# Nanobody design against a DUF1799 domain-containing protein

Target sequence: MGDLTGQDCEVWPDNWPAFTVFEAMSTQWRVGACGATGLDYGVLPSVIRMCGVPAASRQSIFSDIRQMEAEALAVMAEQRDNK

Starting nanobody, numbered sequentially like the target: QVQLVESGGGPVEAGGSLRLSCAASGRTSAILAMAWFRQAPGKEREFLSVLLLKTGLTSIADSVKGRFTMSRDPAKITVYLQMNGLKPEDTAVYYCAAKVIEVNEDSGQVQLHEDWGQGTQVTVSS

Co-folded model of the target and the binder:
């Protein structure tokens, strides 16, 4: 009972796996004075491994995570502006 | 909550084409991505395609690459799945899904919520 920091990640469907990793990073956002500024890339390799991502998929998952990060920052910035 | 309504399903001959639509309503400003899945009788739900809503970037499953294309209506929160070269094995219920951002402003935690449509039947006959 000391292997994971939260809950186990499910086995990957072929083309949805980046979202599982992205969700597992929910507490790993750097936060500045005006909200989230980006993901903590120092812990990301561990999270990818803990989610069971095969070694052959890790580069593509990393690329997908960067795109999802940028998209999420844009959505969150827009939400702040609408407040 | 985001409400998703699929349309455009129905019977089609093998080799034919269909275009599915999914219209989103509700908290649409919080949508990160929209996706298509399908589930054939007796099989697990299969991921088909995802689109990042702000940029329009898409990814599509290898199993349908070259035949299916996902796109969006830039004026509305509506996404499409164009399905060409349909085969009997494409027979399934097709589902639309959305990943919606939930931010806890106190902790800075960023979580995703999933919303799903009810599905639309596609039946491909020989």
């Amino acid at each position: 009972m000391g292997d994971l920091t939260g809950q186990d990640c499910e086995v990957w469907p072929d083309n949805w796996p980046a979202f599982t990793v992205f969700e597992a990073m929910s507490t790993q956002w750097r936060v500045g004075a005006c909200g989230a500024t980006g993901l903590d890339y120092g812990v990301l390799p561990s999270v990818i491994r803990m989610c069971g991502v095969p070694a052959a998929s890790r580069q593509s998952i990393f690329s997908d995570i960067r795109q999802m990060e940028a998209e999420a920052l844009a959505v969150m910035a827009e939400q702040r502006d609408n407040k | 909550q985001v409400q998703l309504v699929e349309s455009g399903g129905g019977p089609v001959e093998a080799g034919g084409s269909l275009r599915l639509s999914c219209a989103a309503s509700g908290r649409t400003s919080a949508i990160l991505a929209m996706a298509w899945f399908r589930q054939a009788p007796g099989k697990e739900r299969e991921f088909l395609s995802v689109l990042l809503l702000k940029t329009g970037l898409t990814s599509i499953a290898d199993s349908v690459k070259g035949r299916f294309t996902m796109s969006r209506d830039p004026a509305k929160i509506t996404v499409y799945l164009q399905m060409n070269g349909l085969k009997p094995e494409d027979t399934a219920v097709y589902y639309c899904a959305a990943k919606v951002i939930e931010v806890n402003e106190d902790s800075g935690q960023v979580q995703l919520h999933e919303d799903w449509g009810q599905g639309t039947q596609v039946t491909v006959s020989s």

All structures and binding changes here are computed predictions, not measurements.

## Contacts from CDR2 and CDR3

The first mutant carries L52P in the binder's CDR2, where leucine rests against target Q67 and E71. It is predicted to engage the target less strongly than the starting baseline. Proline makes no stable contact, and binder K54 loses its backbone hydrogen bond to target E71, suggesting that the rigid ring disturbs the loop.

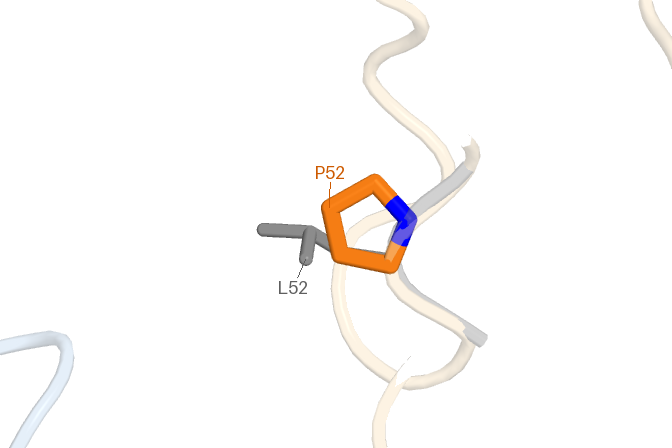
L52P, with the old binder overlaid on the new pose: old side chains are gray, new ones orange and target residues blue, though none is close enough to appear here. Dashes in these pictures mark polar contacts in a single prediction; the description keeps to bonds found in a majority of the models.

V110H and L112W come together in CDR3. V110 touches target W29 and M76 and pairs backbones with S26, while L112 lies against target F19, F22 and E23. The predicted effect on affinity is detrimental. Tryptophan keeps leucine's partners, and histidine trades M76 for F22 while adding hydrogen bonds, so the contacts do not explain the decline.

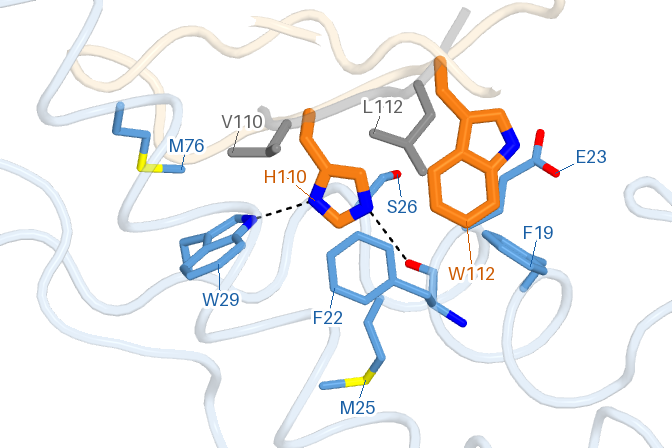
V110H and L112W among target F19, F22, E23, S26, W29 and M76.

The next mutant combines L57H in CDR2 with K99Y in CDR3. L57 grazes target Q67, while K99 touches target F19 and forms a salt bridge with E23. This mutant is predicted to bind more avidly, and it becomes the baseline. The pose shifts, H57 settles against Q67, and Y99 meets target W16 and F19. Aromatic packing may outweigh the lost salt bridge, though neither edit can be credited alone.

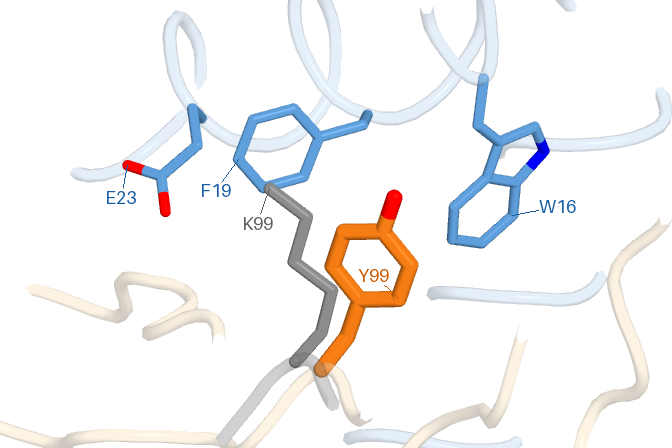
K99Y beside target W16, F19 and E23.

## CDR2 along the target helix

L52V shortens a leucine that now contacts target Q67, M68 and E71. The edit is predicted to impair binding. Valine reaches only E71, and binder L53 and T55 lose hydrogen bonds to that glutamate. Leucine's shape may help seat the whole loop.

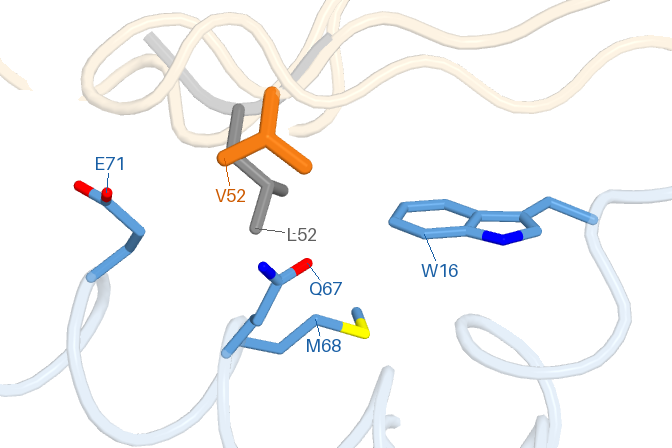
L52V near target Q67, M68 and E71.

L52E puts a negative charge in place of the same leucine. Predicted affinity moves sharply downward. The complex cannot be modelled with confidence, so its contacts are unknown, but repulsion from target E71 is a plausible cause.

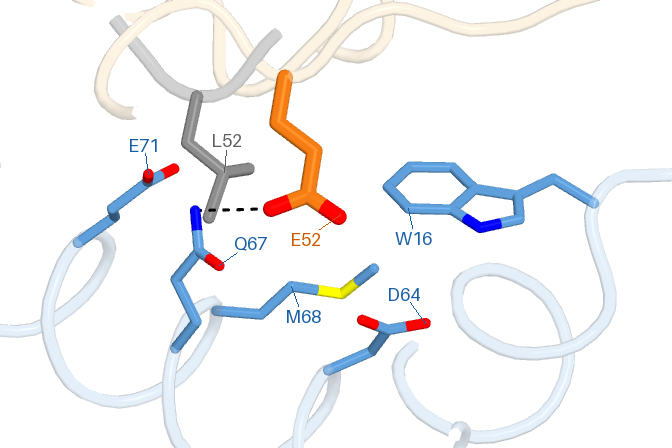
L52E near target D64, Q67, M68 and E71.

K54Y replaces a lysine that lies along target E71, A74 and V75 and forms a salt bridge with E78. The mutant is predicted to engage the target less strongly than the baseline. Tyrosine keeps the backbone bond to E71 but loses V75 and the salt bridge, and binder T55 loses a hydrogen bond to E71. This acidic stretch appears to prefer a flexible, positive side chain.

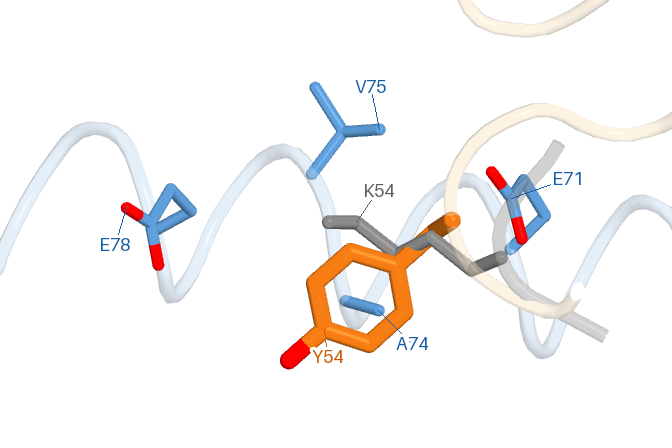
K54Y beside target E71, A74, V75 and E78.

## The target's aromatic patch

V50D changes a CDR2 valine that touches target W16. The expected effect on affinity is detrimental. In a shifted pose, aspartate contacts both W16 and F19 of the target, but burying a charge against these rings is probably costly.

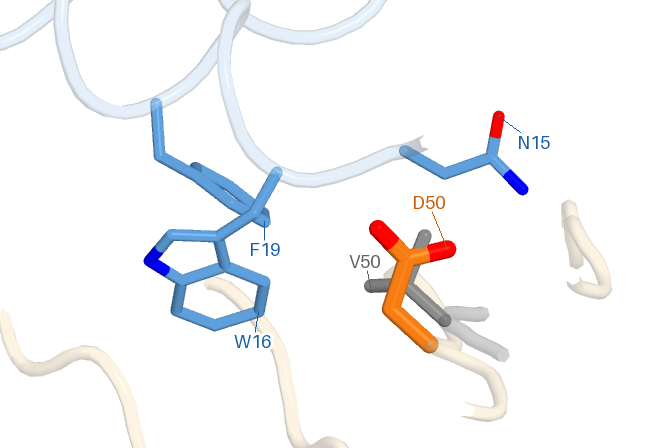
V50D near target N15, W16 and F19.

L112E replaces the leucine that covers target F19, F22 and E23. The mutant is expected to bind less avidly than the baseline. The pose shifts, glutamate meets target S26 and W29 instead, and binder residues 53 to 55 lose their backbone bonds to target E71. A carboxylate seems ill suited to a hydrophobic patch bordered by an acid.

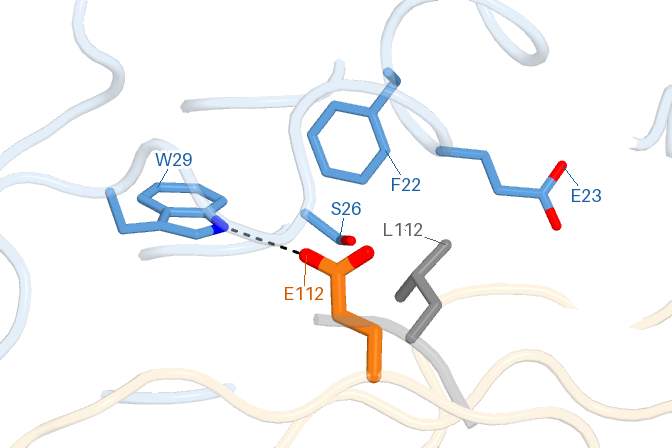
L112E near target F22, E23, S26 and W29, with the old binder overlaid on the new pose.

V50I adds one carbon to the valine beside target W16. It is predicted to weaken binding. Isoleucine still touches W16 and binder S59 joins it, but binder Y99 loses that contact, perhaps through crowding.

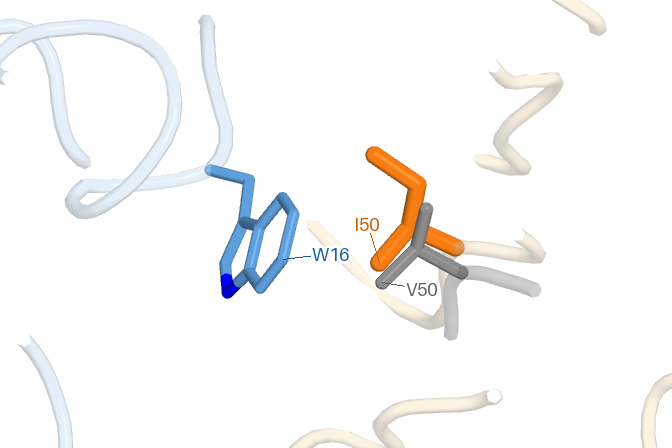
V50I beside target W16.

## CDR1 and CDR2

S29L in CDR1 is paired with T55P in CDR2. S29 only brushes target V75 and Q79, whereas T55 hydrogen-bonds to target E71 through both backbone and side chain. Predicted affinity falls. In the shifted pose L29 remains peripheral and P55 touches target Q67. Proline cannot donate threonine's hydrogen bonds, a likely cost, although the edits are not tested separately.

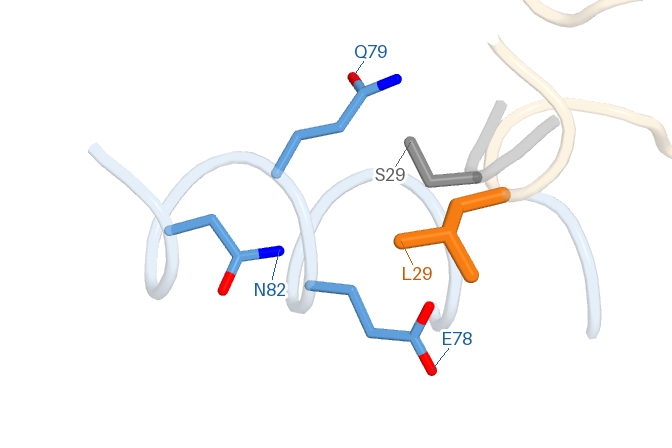
S29L near target E78, Q79 and N82.

L52I substitutes an isomer for the leucine against target Q67, M68 and E71. The modelled mutant engages the target less strongly than the baseline. M68 drops out, and binder L53 and K54 lose their backbone bonds to E71, although binder H57 and S59 gain hydrogen bonds to target D64. As with valine, branching next to the backbone may fit poorly here.

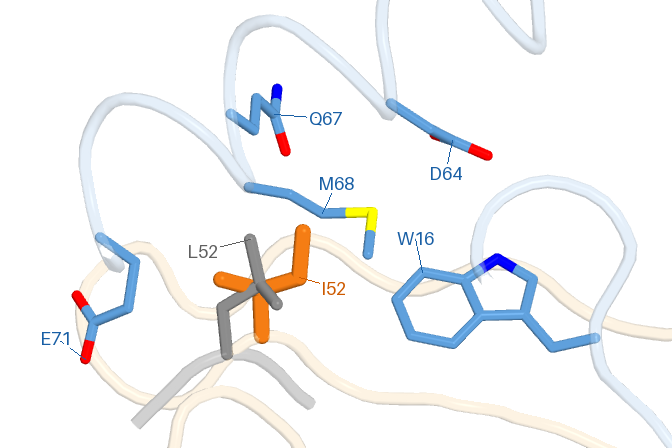
L52I near target D64, Q67, M68 and E71.

A35P changes an alanine at the end of CDR1 that has no stable target contact. The predicted effect on affinity is beneficial, and this mutant becomes the baseline. Proline makes no stable contact either, but binder R45 now meets target P13, and binder Y99 meets target N15. The effect is presumably indirect, perhaps a subtle repositioning of neighbouring residues.

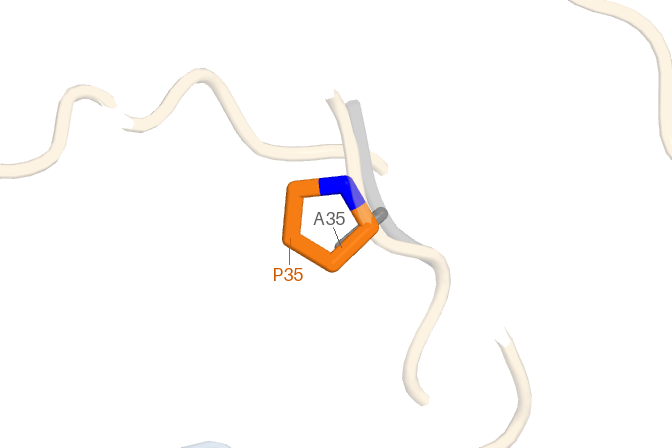
A35P, with no target residue close enough to be drawn.

## Across the three binder loops

H57Q and Y99I come together. H57 touches target Q67, while Y99 contacts target N15, W16 and F19 and hydrogen-bonds to N15. The mutant is predicted to bind far less avidly than the baseline. Q57 retains Q67, and I99 keeps W16 and F19 but exchanges N15 for target W12. Losing tyrosine's ring and polar contact may matter, though H57Q could contribute.

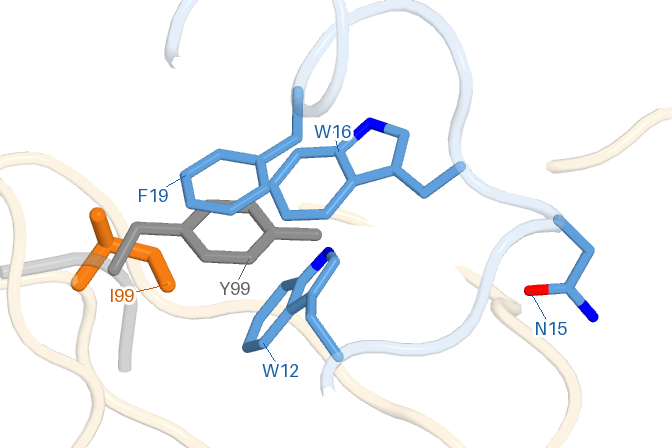
Y99I among target W12, N15, W16 and F19.

A30P and L32E both alter CDR1. A30 skims target Q79, and L32 nestles against target F22, E71 and A72. The pair is expected to impair binding severely. P30 contacts target V75 and Q79, while E32 loses F22 and A72 and lies against target M68 and E71. Placing an acid beside E71 is a plausible, but not isolated, cause.

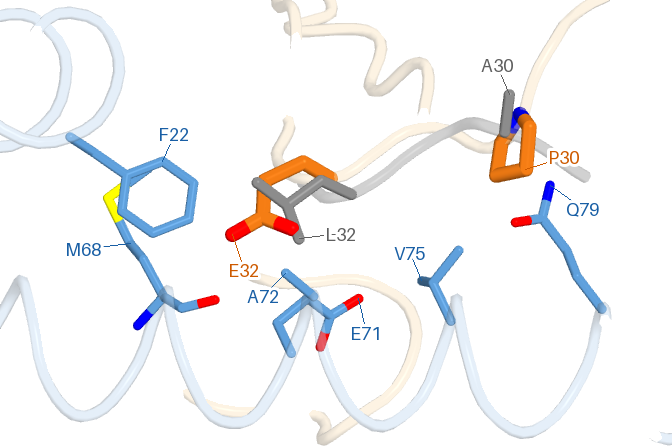
A30P and L32E near target F22, M68, E71, A72, V75 and Q79.

L52I returns alongside V110E. L52 contacts target Q67, M68 and E71, and V110 touches target W29. Predicted affinity moves downward. Isoleucine keeps all of leucine's partners this time, and E110 gains target M76 and a hydrogen bond to W29, but binder T55 loses a hydrogen bond to E71. Since L52I is also unfavorable alone in an earlier baseline, the role of V110E is unclear.

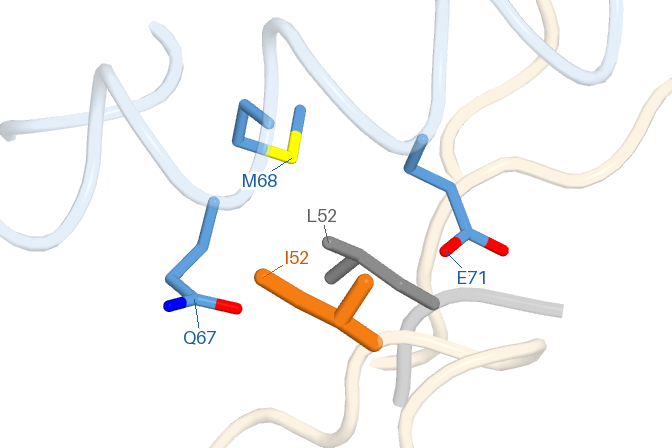
L52I beside target Q67, M68 and E71.

Y99K and L112T replace the tyrosine at target N15, W16 and F19 and the leucine at target F19, F22 and E23. The mutant is predicted to engage the target less strongly than the baseline. The pose shifts, K99 touches F19 and restores the salt bridge to E23, and T112 hydrogen-bonds to E23. These polar contacts apparently fail to repay the lost aromatic packing.

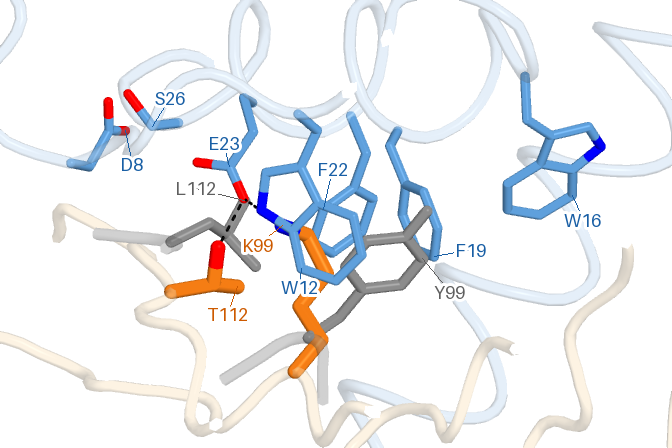
Y99K and L112T near target W16, F19, F22 and E23.

V50F enlarges the valine beside target W16, while L112S shrinks the leucine over target F19, F22 and E23. The expected effect on affinity is detrimental. In a shifted pose, F50 reaches target W16 and D64, S112 only hydrogen-bonds to E23, and binder Y99 loses target N15. Crowding at 50, lost packing at 112, or both could be responsible.

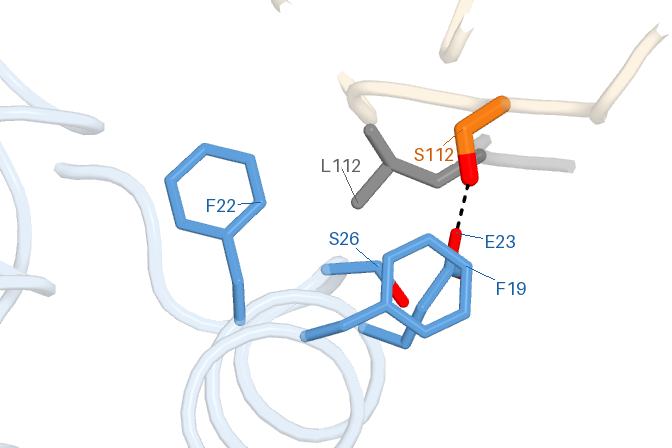
L112S near target F19, F22, E23 and S26.

## What the target wants

The best design carries L57H, K99Y and A35P. It is predicted to bind far better than the starting nanobody, with moderate confidence in the modelled interface.

Final sequence: QVQLVESGGGPVEAGGSLRLSCAASGRTSAILAMPWFRQAPGKEREFLSVLLLKTGHTSIADSVKGRFTMSRDPAKITVYLQMNGLKPEDTAVYYCAAYVIEVNEDSGQVQLHEDWGQGTQVTVSS

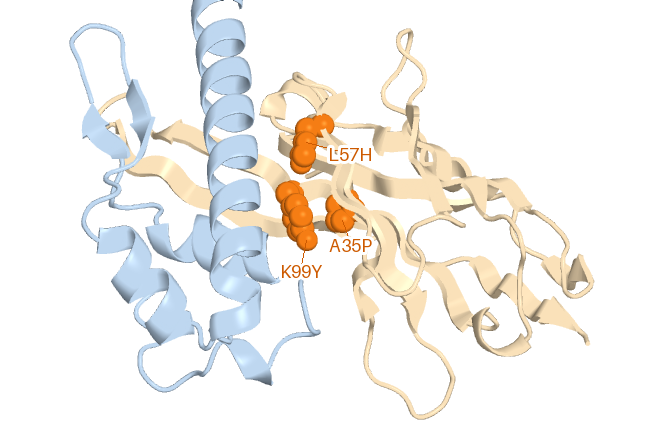
The final complex, with the target pale blue, the binder pale orange and side chains that differ from the start as orange spheres.

Around target N15, W16, F19 and F22, the predictions favor well-fitted hydrophobic and aromatic side chains: valine at binder position 50, tyrosine at 99 and leucine at 112. The preference for tyrosine, like that for histidine at 57, rests on paired edits. Proline at 35 appears to help without direct contact.

Along the target helix from Q67 to E78, they favor leucine at binder position 52, lysine at 54 for the salt bridge to target E78, and a CDR2 conformation that lets residues 53 to 55 hydrogen-bond to target E71. Paired edits also support keeping binder L32 and T55.

The predictions disfavor acids at binder positions 50, 52 and 112, and probably 32, as well as extra bulk at 50 and proline, valine or isoleucine at 52. Added hydrogen bonds are not expected to help when they come at the expense of packing against the target's aromatic residues.